The target is a transcriptional regulator from Streptococcus.

Target sequence: MSFRDNNSNYTKVNNAYAQDEALSNGAVGLLTRMLINNRNFRIFLNVMVSRTTDGTSVVRRQYNELVEAGYVRVIKYSEGKGVETYIFASDTKMTDLFWSRIEERFYKLKKQEKLSTEQY

Starting minibinder: QPLLPWNKPMTKEEVERNARLFAKLIEEASKEEPVGDAVFYVPIPDDPNSYYRVTIILKDGKATYTIEVIKQ

Folding the sequences together gives this model.
Amino acid sequence: MSFRDNNSNYTKVNNAYAQDEALSNGAVGLLTRMLINNRNFRIFLNVMVSRTTDGTSVVRRQYNELVEAGYVRVIKYSEGKGVETYIFASDTKMTDLFWSRIEERFYKLKKQEKLSTEQY
Amino acid sequence: QPLLPWNKPMTKEEVERNARLFAKLIEEASKEEPVGDAVFYVPIPDDPNSYYRVTIILKDGKATYTIEVIKQ
Repeated sequence: MSFRDNNSNYTKVNNAYAQDEALSNGAVGLLTRMLINNRNFRIFLNVMVSRTTDGTSVVRRQYNELVEAGYVRVIKYSEGKGVETYIFASDTKMTDLFWSRIEERFYKLKKQEKLSTEQY
Repeated sequence: QPLLPWNKPMTKEEVERNARLFAKLIEEASKEEPVGDAVFYVPIPDDPNSYYRVTIILKDGKATYTIEVIKQ
């Protein structure tokens, strides 16, 4: 259950990523924006560029920093036409081992759900 | 426009099904390694100014999710 104080305008920031010396200040800011529960925020990178003074190439580099550090992970899944792309952002690093387990299990369950074709 | 690999738009029902799937996967994996909250976004069909934001919260070994519509 989430609780929200409508008289407050603040966001809690996890020290794990905010103090991560492998991240540029811009990457920390980008991750914070990706995690903010804010009705005016958008996740697509082109939208993030429009919400900052940083240019497209800078925002892309910051995004790649987050991916390389494990704060952002991507799953792509296709069963034909159209690709399902899931972009995960977390305030805690997702280790390669953790993510590989998620990815492998996702594909398995996705296929099992499809093969279980009975309409209910 | 988008700078990342494209996600095809999904209906709310598709998003909910995948949110439950991911919540289950994160809950199972967290028994082996601690993990914080996670968020992902999905485009909404026929509404280029909006997308779903899915938040997965792990609390007391249980993963729950919320889905919000984010508008321009």

Every structure and binding outcome here is computed rather than measured.

Does the binder improve with R to E at position 17 and A to P at position 29? In its first helix, R17 grazes target E113, and A29 rests against target F98 and I102. No, predicted binding is far poorer, so the starting design remains the parent sequence. There is no reliable pose to inspect. Proline may disrupt the helix, though the charge reversal could also contribute.

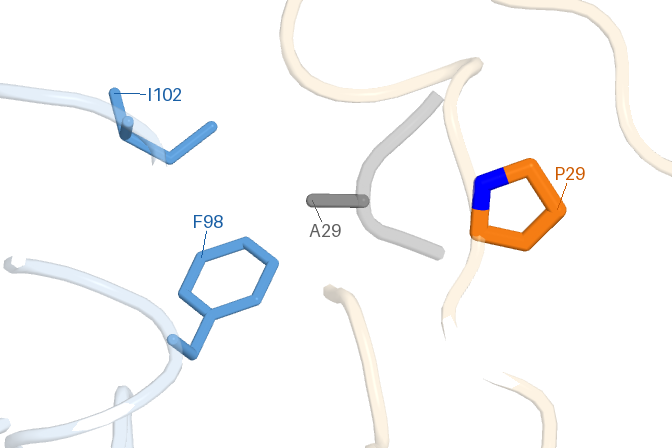
A to P at position 29, overlaid on the parent pose near target F98 and I102, with the old side chain gray, the new orange and the target blue. Here and below, any dashes link polar atoms that lie close in one sampled model; the text counts only contacts that most of the models share.

What are Q to F at position 1 and A to W at position 38 likely to do? Q1 has no steady partner, while A38 brushes target F88, A89 and S90. Likely nothing: predicted binding is about level, and the parent stays. W38 reaches target F88, S90, M94, F98 and W99, but losses elsewhere, including A29's contact with target I102, may offset that gain.

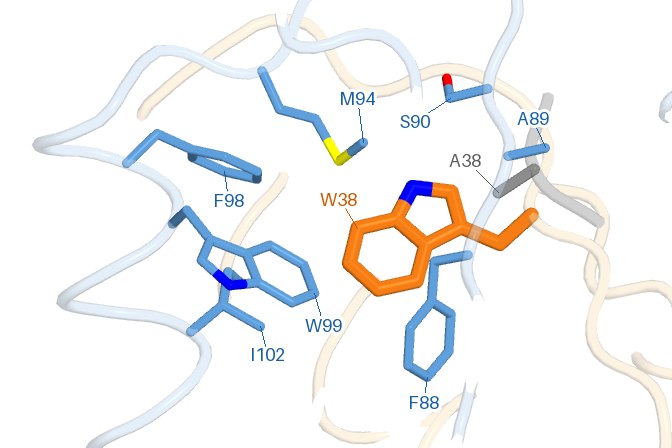
A to W at position 38, among target F88, M94, F98 and W99.

Does binding drop after E to A at position 32, V to P at position 35 and Y to L at position 51? E32 forms a salt bridge with target R101, V35 touches target F98, and Y51 hydrogen-bonds to target R42's backbone. Yes, predicted binding falls. No dependable pose emerges, and any of the three could be responsible.

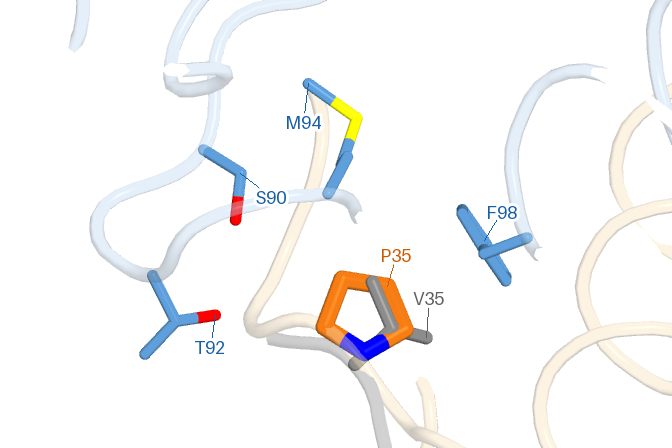
V to P at position 35, near target M94 and F98.

Is a candidate with V to D at position 35 and F to I at position 40 a better binder? V35 leans on target F98, and F40 on target Y86 and F88. No, it is predicted to be poorer. Its pose is uncertain, but adding a charge and removing a ring plausibly suit this aromatic surface badly.

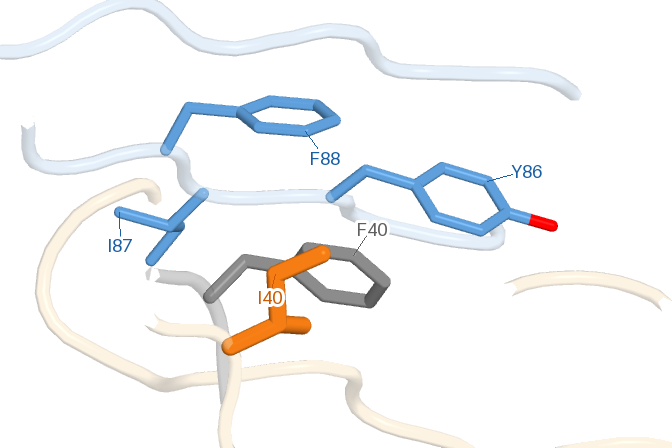
F to I at position 40, beside target Y86, I87 and F88.

What should we expect from M to F at position 10, F to W at position 22 and E to K at position 32? M10 meets target E84 and Y86, F22 nestles among target I75, Y86, F88 and F106, and E32 pairs with target R101. Predicted binding diminishes sharply, with no trustworthy pose. The bigger rings may crowd the interface, and lysine may repel the target arginine.

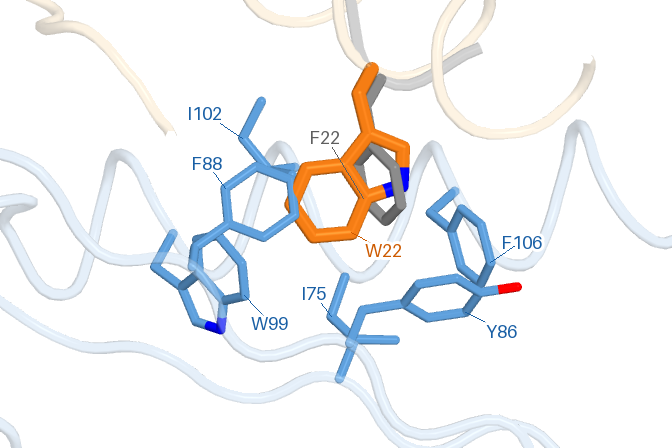
F to W at position 22, overlaid on the parent pose among target I75, Y86, F88 and F106.

Does binding weaken with L to Q at position 4 and D to E at position 37? L4 lies against target L45, Y63 and I87, and D37 has a backbone hydrogen bond with target S90. No, the prediction stays level, and the parent is kept. Both replacements make only glancing contacts, so the structure doesn't explain why the losses are tolerated.

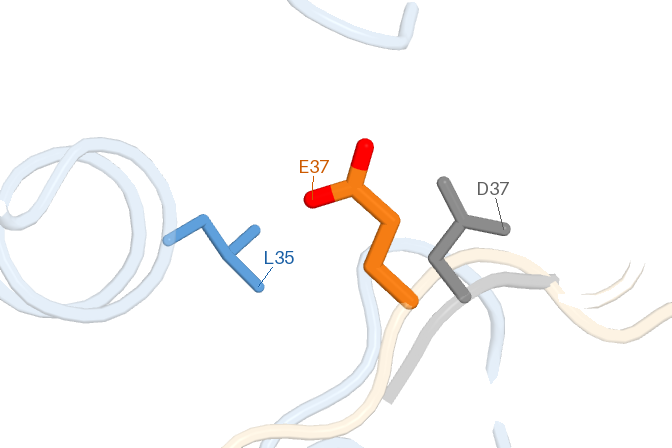
D to E at position 37, near target L35.

Do E to S at position 33 and K to E at position 71 make a better binder? E33 hydrogen-bonds to target T95, and K71 has a backbone hydrogen bond with target R42. No, candidate and parent are predicted to be on par, and neither mutation is kept. S33 settles against target F98, perhaps compensating for E71 having no steady partner.

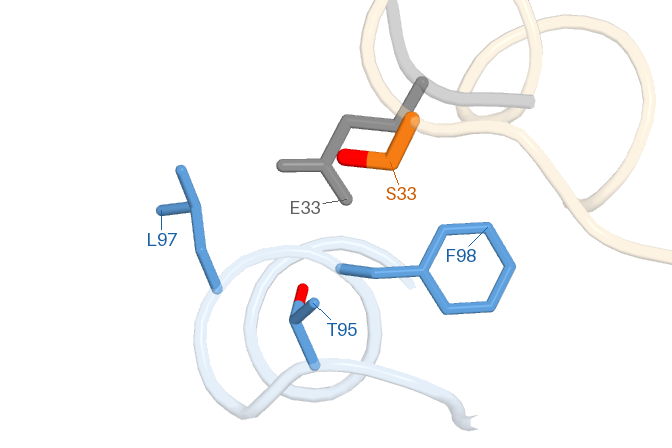
E to S at position 33, beside target T95, L97 and F98.

How might L to I at position 4, K to R at position 8 and A to S at position 38 affect binding? L4 touches target L45, Y63 and I87, K8 pairs with target E84 and the V83 backbone, and A38 skims target F88 through S90. They are predicted to enhance it, and this becomes the parent sequence. I4 keeps the same partners, S38 sits against target S90, and R8 adds a salt bridge to target E79. Arginine's broad charged tip may suit these neighboring glutamates, though its effect isn't isolated.

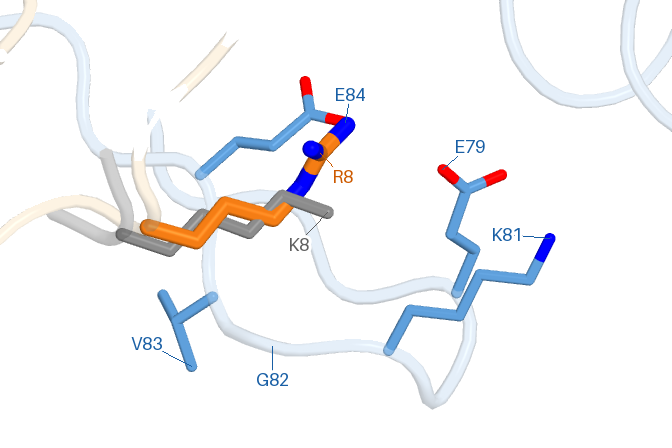
K to R at position 8, with target E79, K81, V83 and E84.

Does binding go down after V to T at position 39 and D to K at position 46? V39 pairs backbone to backbone with target A89, while D46 has no lasting contact. No, predicted binding goes up instead, and both mutations carry forward. The pose shifts: T39 makes backbone hydrogen bonds with target S90 and D91, L25 reaches target I102, and E32 gains a salt bridge to target R105. The benefit may come from this wider reseating.

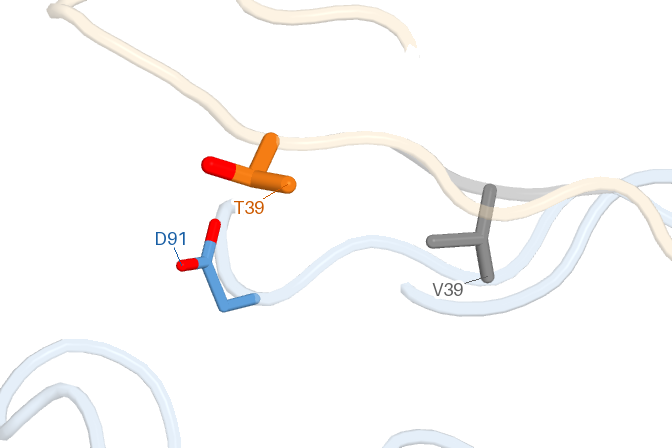
V to T at position 39, near target D91, with the old binder overlaid on the new pose.

Is the binder better with P to D at position 2 and W to D at position 6? P2 just reaches target R60, and W6 now has no steady partner. No, the predictions are on par, so the parent stands. D2 makes no stable contact and D6 only brushes target V83, suggesting that neither side chain matters much here.

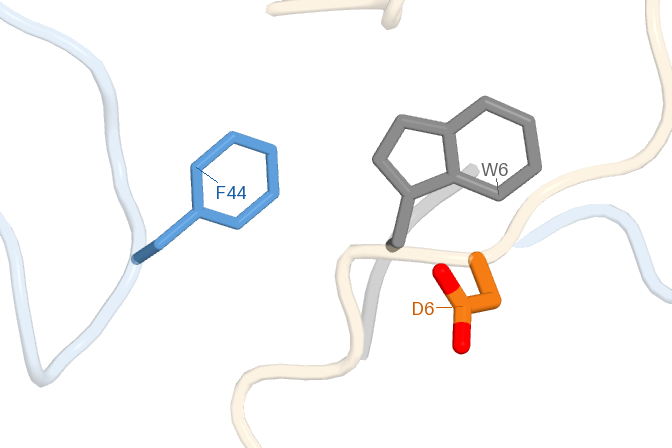
W to D at position 6, with target F44.

What is P to D at position 2 likely to do alongside P to E at position 45? These prolines lightly touch target R60 and F44, respectively. Likely nothing, according to the prediction, and the parent is unchanged. D2 grazes target N46 and E45 grazes target F44, consistent with both sitting at the interface's edge.

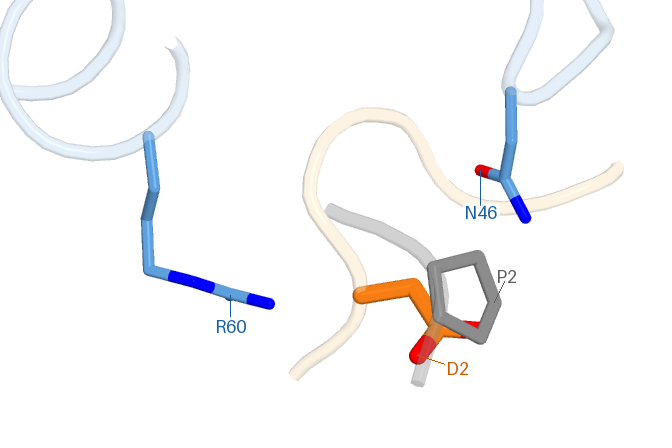
P to D at position 2, near target N46 and R60.

Does binding fall with W to D at position 6, N to L at position 18 and A to I at position 29? W6 lacks a steady contact, N18 hydrogen-bonds to target Y86 and K110, and A29 fits against target F98 and I102. Yes, predicted binding falls steeply. D6 stays unengaged, L18 loses the hydrogen bonds, and I29 meets target F98 and R101. Lost polar bonding, extra bulk at position 29, or both could explain it.

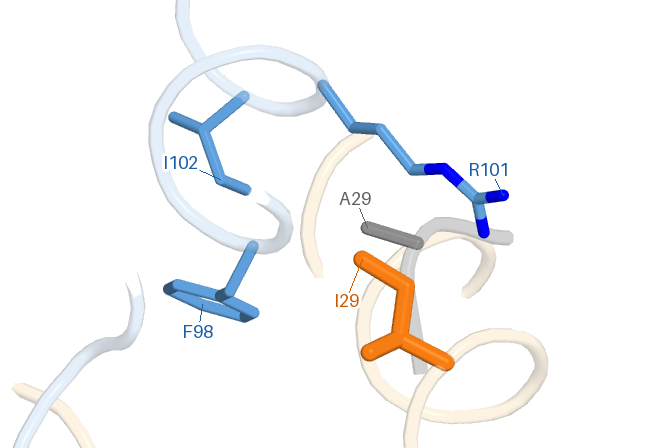
A to I at position 29, beside target F98, R101 and I102.

Does a candidate with E to R at position 32 and E to I at position 33 beat the parent? E32 forms salt bridges with target R101 and R105, while E33 lies against target L97 and F98. No, it is predicted to bind far more poorly. No pose is convincing, but putting a positive charge beside the target's arginines is a plausible cause.

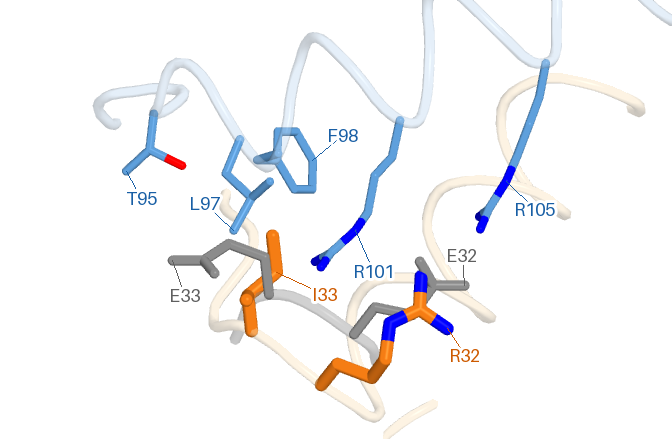
E to R at position 32 and E to I at position 33, overlaid on the parent pose near target L97, F98, R101 and R105.

What follows from R to Q at position 8 and R to K at position 17? R8 touches target K81 and pairs with target E84, whereas R17 only skims target E113. Binding is predicted to diminish greatly. With the pose unresolved, the lost salt bridge at position 8 is the natural suspect, though the mutations aren't tested separately.

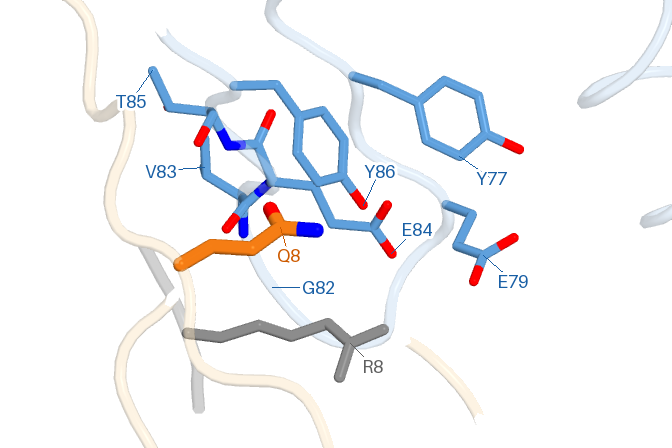
R to Q at position 8, overlaid on the parent pose near target E79, V83 and E84.

Does binding decline after W to D at position 6 and R to K at position 53? W6 has no regular partner, while R53 hydrogen-bonds to target N37 and the L35 backbone. No, predicted binding rises, giving a new parent sequence. D6 has no steady contact, and K53 merely brushes target N38. The pose shifts, however, bringing L3 to target N46 and V49, and I4 to target R42, so the gain may be indirect.

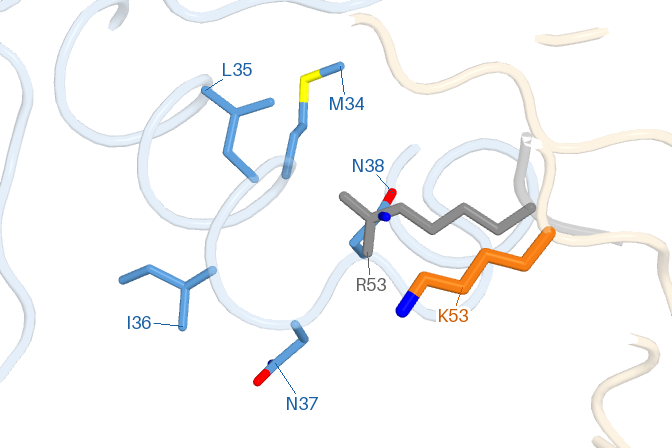
R to K at position 53, alongside target L35, N37 and N38.

Do L to H at position 25 and Y to F at position 51 improve on this parent? L25 nestles against target I102, R105 and F106, and Y51 hydrogen-bonds to the target backbone at N38 and N40. No, modelled binding is far poorer. The binder adopts a different pose, with H25 against target V47 and F51 disengaged. Histidine may be too polar for leucine's site, and losing tyrosine's hydroxyl may add to the cost.

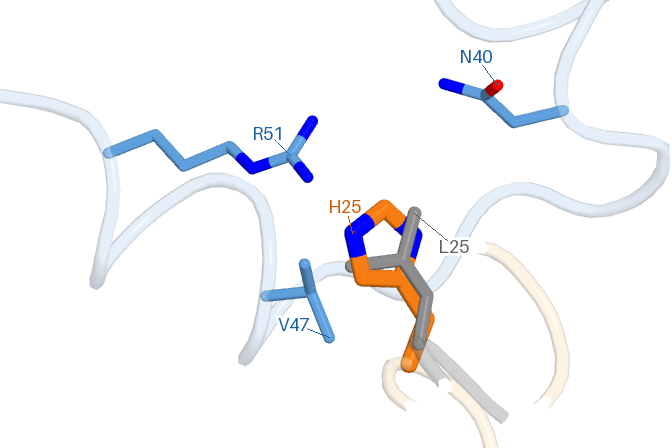
L to H at position 25, near target N40, V47 and R51, with the old binder overlaid on the new pose.

What are I to Q at position 4 and E to D at position 32 likely to do? I4 contacts target R42, L45, Y63 and I87, and E32 bridges target R101 and R105. They greatly diminish predicted binding. In a shifted pose, Q4 has no steady partner and D32 pairs only with target R101. Aspartate's shorter reach may matter. Glutamine at position 4 is tolerated in an earlier candidate, so any cost there probably depends on context.

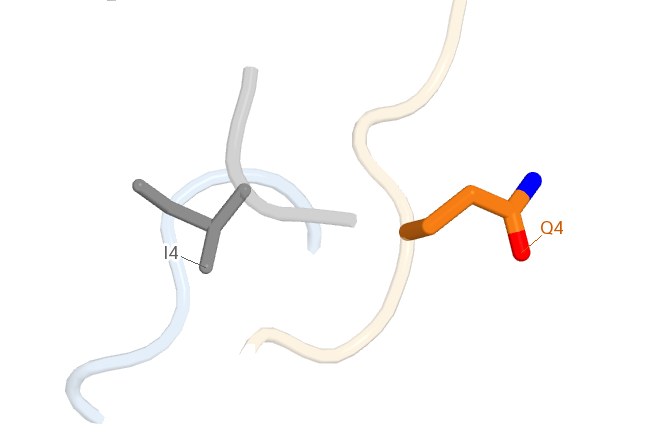
I to Q at position 4, with the old binder overlaid on the new pose.

Does binding go down with A to V at position 29 and E to L at position 32? A29 sits against target F98 and I102, and E32 pairs with target R101 and R105. Yes, predicted binding drops a long way. The pose shifts, with V29 keeping alanine's partners and L32 still touching target R101. The missing salt bridges probably hurt, despite new ones elsewhere, and valine's bulk may too.

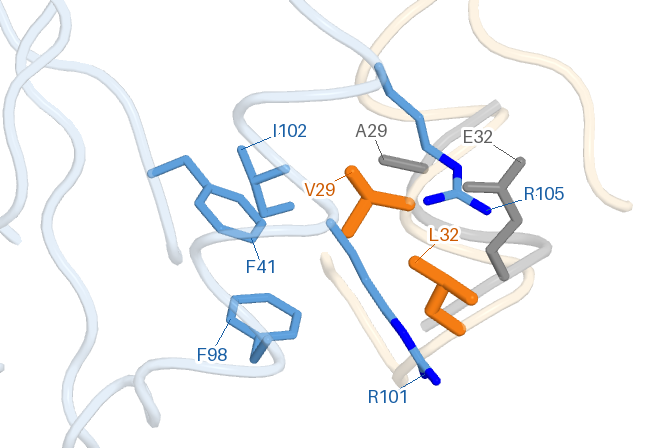
A to V at position 29 and E to L at position 32, near target F98, R101, I102 and R105, with the old binder overlaid on the new pose.

The best design carries L to I at position 4, W to D at position 6, K to R at position 8, A to S at position 38, V to T at position 39, D to K at position 46 and R to K at position 53. It is predicted to bind far better than the start, with a confidently modelled interface.

Final sequence: QPLIPDNRPMTKEEVERNARLFAKLIEEASKEEPVGDSTFYVPIPKDPNSYYKVTIILKDGKATYTIEVIKQ

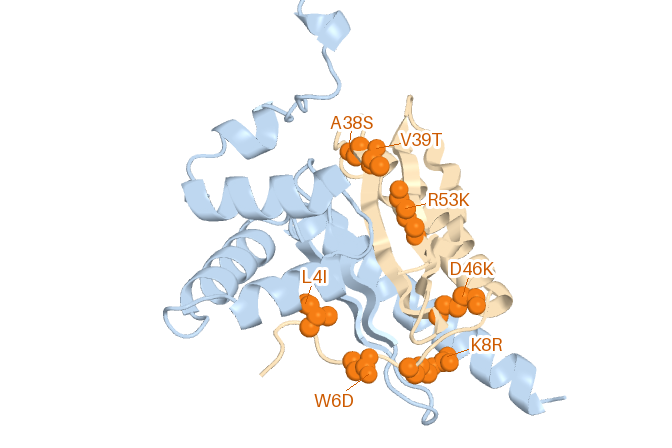
The whole final complex, with the target pale blue, the binder pale orange and the mutated side chains as orange spheres.

For this target, the predictions favor a binder that covers the hydrophobic surface formed by target Y86, F88, F98, I102 and F106. Binder F22, L25, V35 and F40 supply the nonpolar side chains, with a small alanine at position 29. At the binder's N-terminus, aliphatic L3 and I4 cover another patch around target L45 and Y63.

Around that core, the predictions favor matched polar groups: glutamate at binder position 32 facing target R101 and R105, arginine at position 8 facing target E84, asparagine at position 18 bonding to target Y86 and K110, and tyrosine at position 51 reaching the target backbone at N38 and N40. The binder's first strand adds backbone hydrogen bonds to target A89 and S90.

Because the mutations come in groups, individual preferences remain inferences. Still, every candidate that replaces binder A29 or E32 is predicted to bind worse. The predictions favor avoiding bulk or proline at position 29, keeping both the length and negative charge at position 32, and preserving the positive charge at position 8 and the hydrophobic core.